Nanobody variants against an Acetobacter twin-arginine translocation pathway signal protein

The starting design is a 121-residue nanobody that sits against helices and an adjoining loop of its target, the twin-arginine translocation pathway signal protein from Acetobacter.

Target sequence: MRSINRRDAFTALGATALAGIAAAGFAKPETQTAAPVAKPEGHSPIIKARDDYFSARADIERIRGEPAAVPSHPDHADYEKRNLTACEKMWNSVGFLAHTAAKNLHDLKAKADVANLEFPEYCDAFVMDASSDEVQLAISVIADLVRLCPPVALDGYKKPSSLFS

Starting design: ELQLVESGGGLVQAGGSLTVSCAASGSISSFYVMGWSRQAPGKERELVAEINRFGATNYADTVKGRFTISRDNAKNTLYLQMNSLKPEDTAMYYCAAAPDKPKGRSEYSYWGQGTQVTVSG

Predicted complex (target, then binder):
Amino acid sequence: MRSINRRDAFTALGATALAGIAAAGFAKPETQTAAPVAKPEGHSPIIKARDDYFSARADIERIRGEPAAVPSHPDHADYEKRNLTACEKMWNSVGFLAHTAAKNLHDLKAKADVANLEFPEYCDAFVMDASSDEVQLAISVIADLVRLCPPVALDGYKKPSSLFS
Amino acid sequence: ELQLVESGGGLVQAGGSLTVSCAASGSISSFYVMGWSRQAPGKERELVAEINRFGATNYADTVKGRFTISRDNAKNTLYLQMNSLKPEDTAMYYCAAAPDKPKGRSEYSYWGQGTQVTVSG
Repeated sequence: MRSINRRDAFTALGATALAGIAAAGFAKPETQTAAPVAKPEGHSPIIKARDDYFSARADIERIRGEPAAVPSHPDHADYEKRNLTACEKMWNSVGFLAHTAAKNLHDLKAKADVANLEFPEYCDAFVMDASSDEVQLAISVIADLVRLCPPVALDGYKKPSSLFS
Repeated sequence: ELQLVESGGGLVQAGGSLTVSCAASGSISSFYVMGWSRQAPGKERELVAEINRFGATNYADTVKGRFTISRDNAKNTLYLQMNSLKPEDTAMYYCAAAPDKPKGRSEYSYWGQGTQVTVSG
């Protein structure tokens, strides 16, 4: 099993920064409309899942207030389809975030935004179950934080490693 | 359009066991939570057990340790295994589901027609 990922994509990303114009007659090439510093492209799946989560959550709230939400309404079947679709999108986003490692702090923040809503609401509703994606998302955020952040230097203090063996 | 249909009710002696089932006409993967409620004659409907899409469960104190809820997403079916049955478990048992997480509590929006469980003795 190999962890191949980021280095190859990152190398290709670095090569795009040179798209500037070389014009010796009027302006230095580095001052021209050279491509802006490229944003890392690897953040979009986690950012998209965060956006899908919040979009679905807003849709559910909006359509719950529609007249069609009443079962006797002639458009109730359409309401049901839209509501079930939005709910599935929301829960699939939670599952994706819970099982996808953040590549950077922007991704980590996105995962944490969802966890900050889902974990407290889960704790209010259920006895804690580690297999639940609400719990797994919180665990994944913590694991990503530990991986992405540098070690904390503690002056003269060393956290006891035997406390949790 | 999406329907829940219970089955497996019947007459059973006190101390016996029974499993009731709930079949969905569509995918239950859209439901965050499913559960079983029961209503005895002249009593309010009470939530007996619930399970979320990830397997976390809640049980009423009156059935804890005797009843087990489970769901089979591949078969679109919810189960309630009832052991050590007592006459006070006699009720109409209803399957229920909610696609959204209730805001701190369940507000089930899909209900079955119910299956009768009668415990004699």

Numbering runs sequentially along each chain, without an antibody scheme. All structures and binding effects here are computed estimates, presumably sensible but not measured.

In CDR1, Ser30 and Phe31 rest on target Leu84, while Tyr32 lies against target Trp91 and Phe126. CDR2 gathers around that same Phe126. In CDR3, Pro99 meets target Leu84 and Cys87, Asp100 pairs with target Arg64, and Lys101 forms salt bridges with target Glu118 and Glu121. Each trial mutates the incumbent, the best design so far, and is compared with it.

1. Does N58S make the nanobody bind better? Result: No, predicted binding stays about the same. Asn58 in CDR2 leans on target Phe126, whereas the shorter serine finds no lasting partner, and binder Ala56 loses touch with target Tyr122. These contacts seem dispensable here. The starting design remains the incumbent.

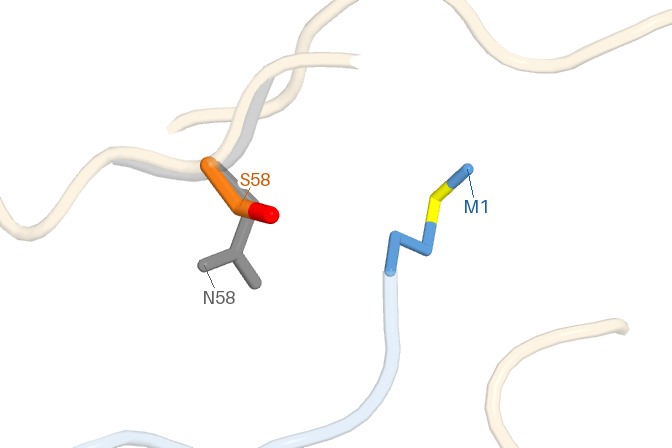
N58S, with the old side chain overlaid in gray, the new one in orange and target Met1 in blue. Throughout, dashed lines are the polar contacts of just the one model drawn; the discussion ignores those that don't recur across predictions.

2. What verdict describes the effect of P99V with K103W? Result: Decline, as predicted. In CDR3, Pro99 fits against target Leu84 and Cys87, and Lys103 only grazes target Arg64. The variant cannot be placed reliably, so neither mutation can be singled out, and both are dropped.

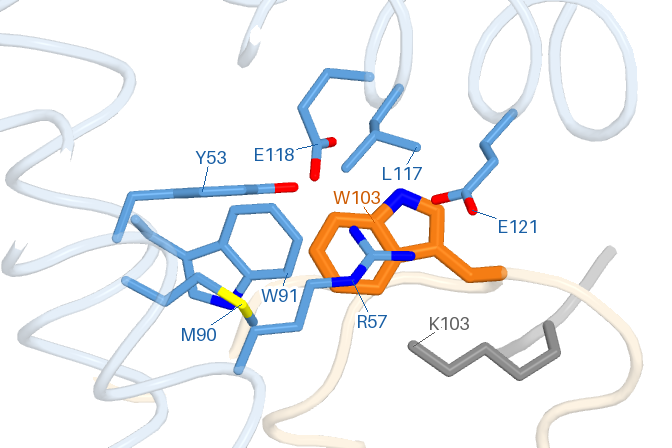
K103W on the earlier pose, with target Arg57, Met90, Trp91 and Glu118.

3. Does S30H give a better or a worse binder? Result: A worse one is predicted. Ser30 touches target Leu84 and hydrogen bonds to target Glu88. A histidine ring may be too bulky there, though no dependable structure emerges to show it.

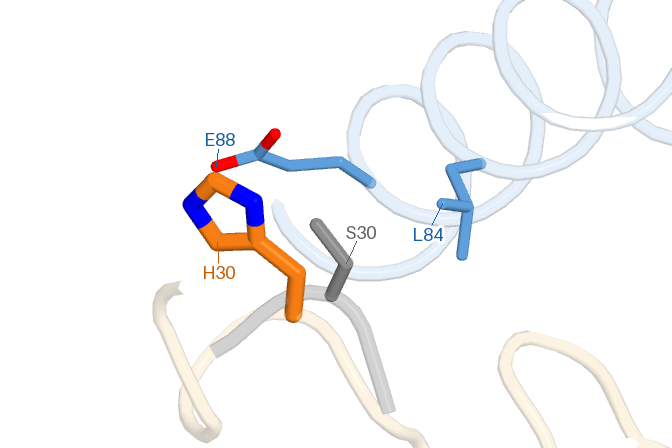
S30H on the earlier pose, with target Leu84 and Glu88.

4. Do N52D and R53M together improve binding? Result: No, predicted binding is far worse. In CDR2, Asn52 contacts target Phe126 and Arg53 lies along target Trp91. The variant's placement is uncertain. Adding a negative charge while removing a positive one may suit this acidic site poorly, but the separate effects are unknown.

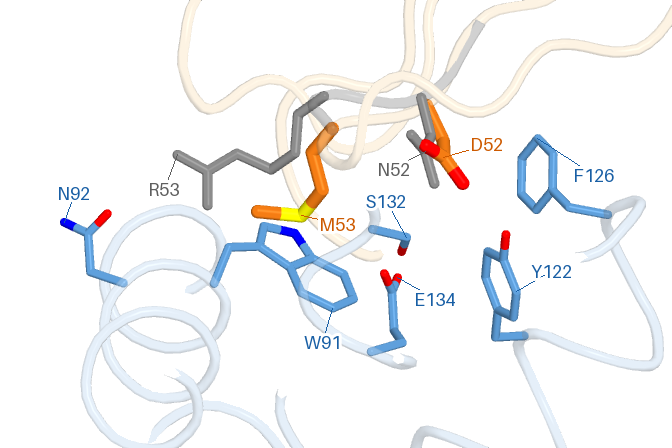
N52D and R53M on the earlier pose, with target Trp91, Phe126 and Glu134.

5. What is the expected effect of Y32F on binding? Result: Decline. Tyr32 nestles against target Trp91 and Phe126. Phenylalanine keeps the ring yet yields no trustworthy complex. This suggests that the hydroxyl matters, although the starting contacts do not show why.

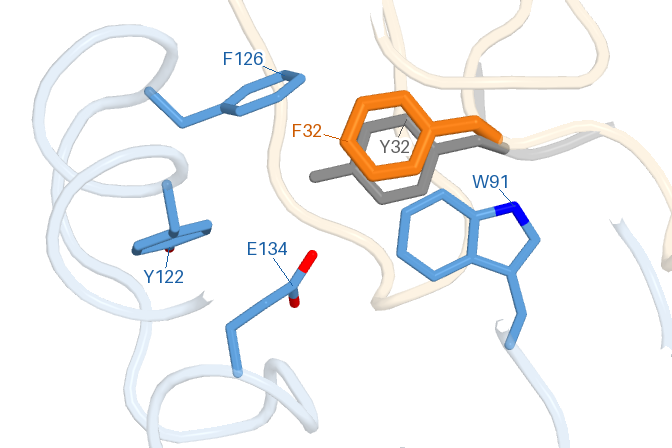
Y32F on the earlier pose, with target Trp91, Phe126 and Glu134.

6. Is the binder better or worse with Y32P? Result: Far worse, by prediction. Proline removes the ring that meets target Trp91 and Phe126, and the nanobody has no clear placement. It also restricts the backbone, which could distort CDR1.

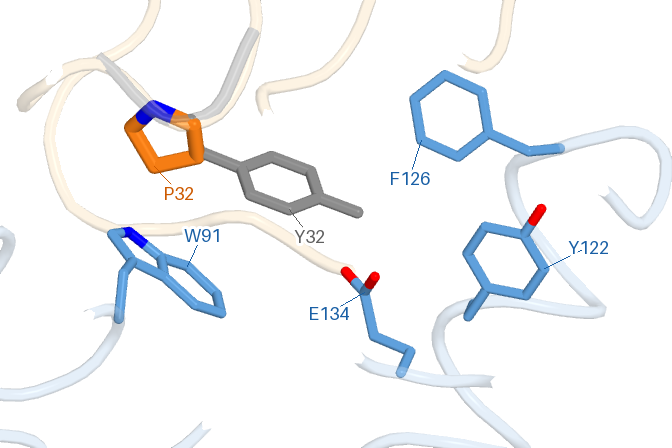
Y32P on the earlier pose, with target Trp91, Tyr122 and Phe126.

7. Does combining Y32V and P99M strengthen binding? Result: No, computed binding is worse. The pair replaces both the aromatic ring beside target Trp91 and the compact proline beside target Leu84 and Cys87. The new contacts are uncertain, and either mutation could be responsible.

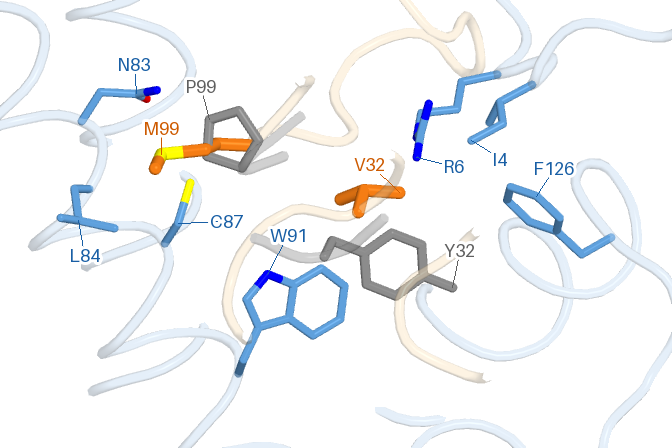
Y32V and P99M, with target Leu84, Cys87, Trp91 and Phe126.

8. Which word sums up the predicted effect of K101R? Result: Improvement. Lys101 bridges to target Glu118 and Glu121 but lies near the target's positive Arg57. In a shifted pose, Arg101 keeps both bridges, adds one to target Glu134, and leaves target Arg57 and Trp91. Its broad guanidinium group probably spans the acidic cluster better. Binder Ser30 also gains packing against target Glu88. This variant becomes the incumbent.

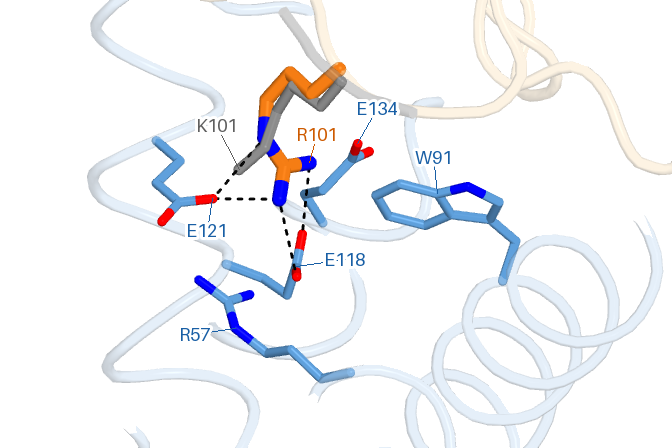
K101R, old binder overlaid, with target Arg57, Glu118, Glu121 and Glu134.

9. Does Y32H make a better or a worse binder? Result: A far worse one is expected. In the incumbent, Tyr32 touches target Trp91 and Phe126 and also hydrogen bonds to target Glu134. The smaller, more polar histidine may be unable to do both jobs, though its position is unresolved.

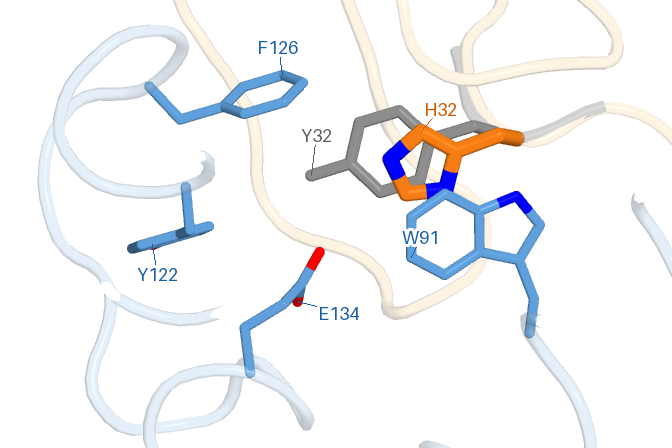
Y32H, with target Trp91, Tyr122, Phe126 and Glu134.

10. Do N52Y and P99M help binding? Result: No, modelled binding is far worse. Asn52 sits against target Phe126, and Pro99 against target Leu84 and Cys87. Larger side chains might crowd either patch, but no reliable arrangement shows which.

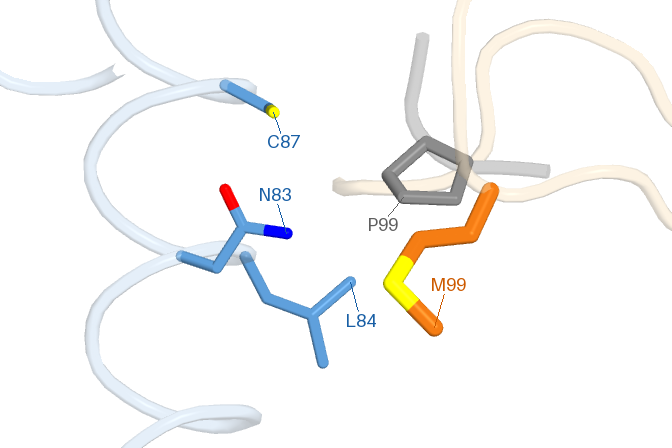
P99M, with target Asn83, Leu84 and Cys87.

11. What is predicted for binding after N52L with P102Y? Result: Decline. Leu52 loses the hold that Asn52 has on target Phe126. Pro102 in CDR3 merely brushes target Arg7, while Tyr102 rests on target Arg64. The pose shifts, and binder Arg101 gains contact with target Tyr122. The gains apparently fail to offset the loss, though neither mutation is tested alone.

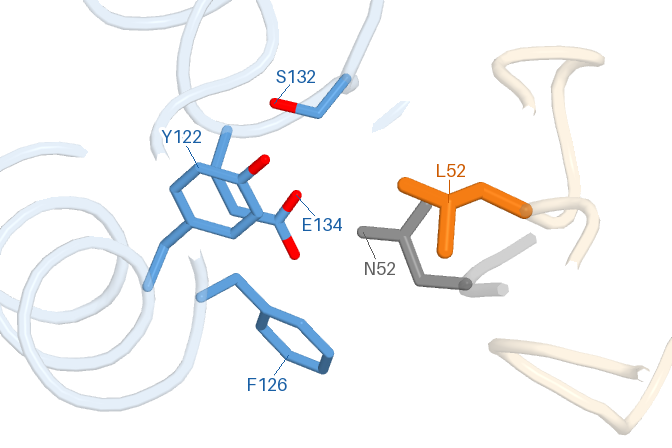
N52L, with target Tyr122, Phe126, Ser132 and Glu134.

12. Does Y32M leave the binder better or worse? Result: Far worse, in the prediction. Methionine is hydrophobic but offers neither a ring for target Trp91 and Phe126 nor a hydroxyl for target Glu134. No convincing complex emerges, suggesting that nonpolar bulk alone is insufficient.

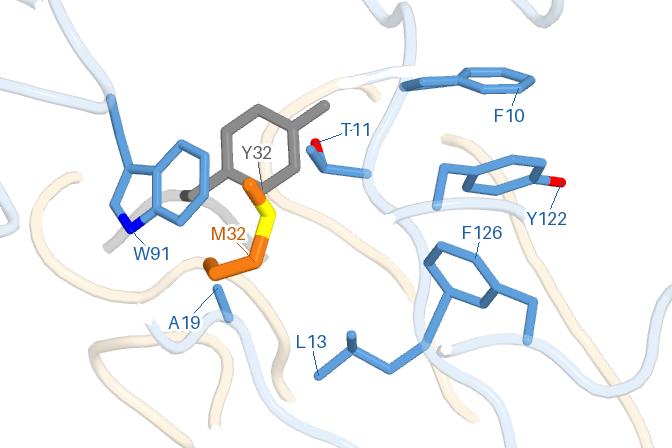
Y32M, with target Trp91, Tyr122 and Phe126.

13. Does P99V alone improve binding? Result: No, predicted binding falls. Val99 keeps the contact with target Cys87 and its own backbone hydrogen bond to target Trp91, but loses target Leu84 as the pose shifts. Proline's rigid ring plausibly shapes CDR3 to fit this helix. The K101R variant remains the incumbent.

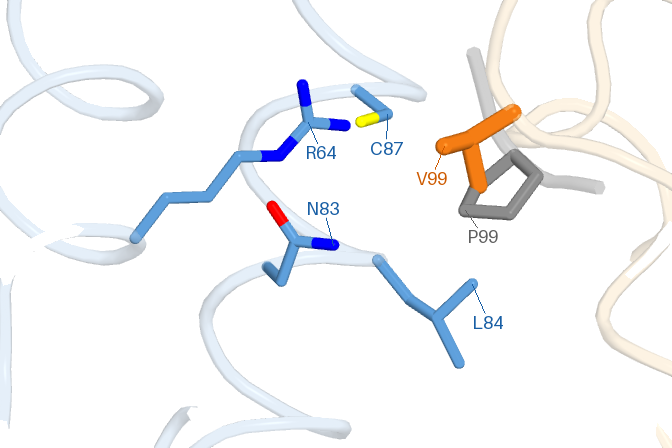
P99V, with target Arg64, Asn83, Leu84 and Cys87.

14. What verdict describes the computed effect of E50Q with R101K? Result: Improvement. Glu50 in CDR2 touches target Phe10, whereas Gln50 lies against target Phe126 and hydrogen bonds to the backbone of target Ala125. Lys101 gives up the salt bridge to target Glu121 but adds contacts with target Trp91, Tyr122 and Phe126. As the pose shifts, binder Val33 reaches target Phe126 and binder Phe54 reaches target Ser131. Binder Ser30 stops packing against the target, and binder Arg53 loses a hydrogen bond to target Asn92. Because this variant differs from the start only by E50Q, glutamine accounts for its advantage over that design, perhaps because an amide can donate a hydrogen bond where a carboxylate cannot. It becomes the incumbent.

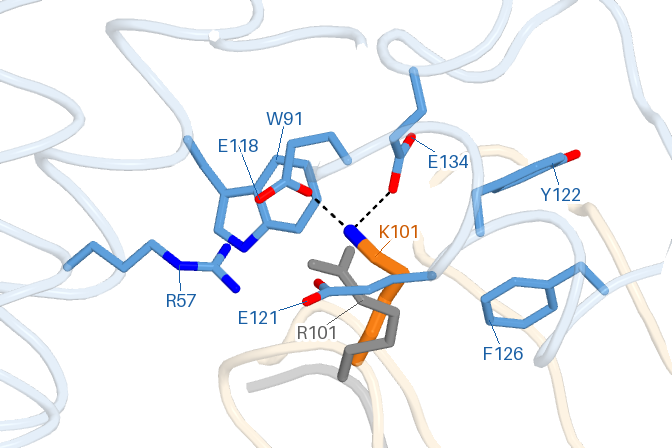
R101K, with target Trp91, Glu118, Glu121, Tyr122, Phe126 and Glu134.

15. Do A98D and K101R make a better or a worse binder? Result: A better one is predicted. Ala98 in CDR3 has no consistent partner, while Asp98 forms a salt bridge with target Arg64. Arg101 again bridges target Glu118, Glu121 and Glu134, trading lysine's contacts with target Trp91 and Phe126 for target Ala125. Better charge pairing is the likely reason, but the aspartate's own contribution is not isolated. Both mutations are kept.

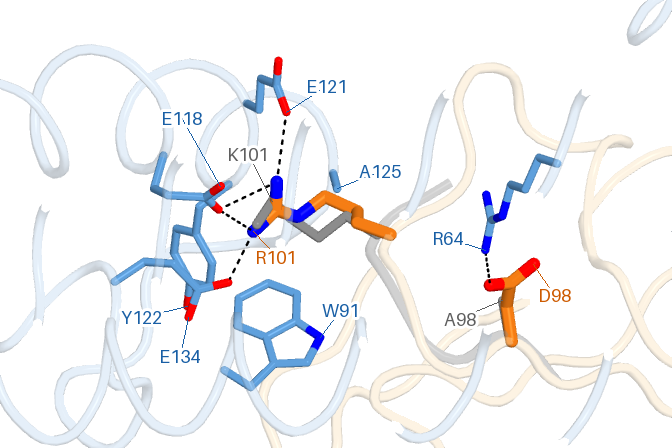
A98D and K101R, old binder overlaid, with target Arg64, Glu118, Glu121 and Glu134.

The best design overall carries E50Q, A98D and K101R. Its interface is modelled with confidence, and it is predicted to bind far better than the start.

Final design: ELQLVESGGGLVQAGGSLTVSCAASGSISSFYVMGWSRQAPGKERELVAQINRFGATNYADTVKGRFTISRDNAKNTLYLQMNSLKPEDTAMYYCAADPDRPKGRSEYSYWGQGTQVTVSG

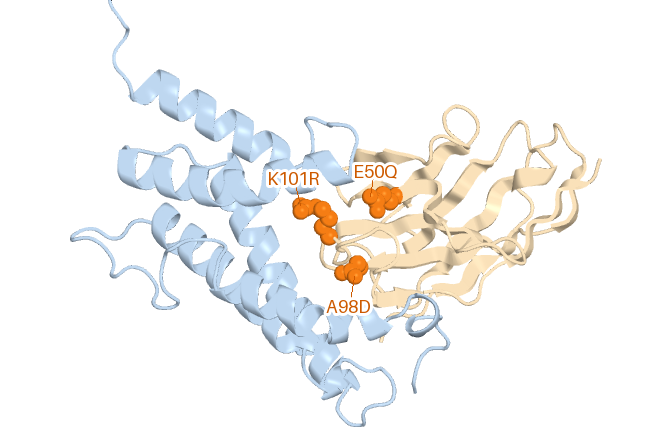
The final complex, with the target pale blue, the binder pale orange and side chains that differ from the start as orange spheres.

The predictions favor a binder that covers the target's aromatic Trp91 and Phe126 while satisfying the polar groups around them. That means tyrosine at binder position 32, with both ring and hydroxyl, and neutral amides at 50 and 52. In CDR3 they favor proline at 99 against target Leu84 and Cys87, arginine at 101 for the target's glutamate cluster, and possibly aspartate at 98 opposite target Arg64. Binder position 58 tolerates serine in the starting pose. The predictions argue against replacing binder Tyr32 or Pro99, against histidine at 30 and, on the evidence of paired mutations only, against changing binder Asn52.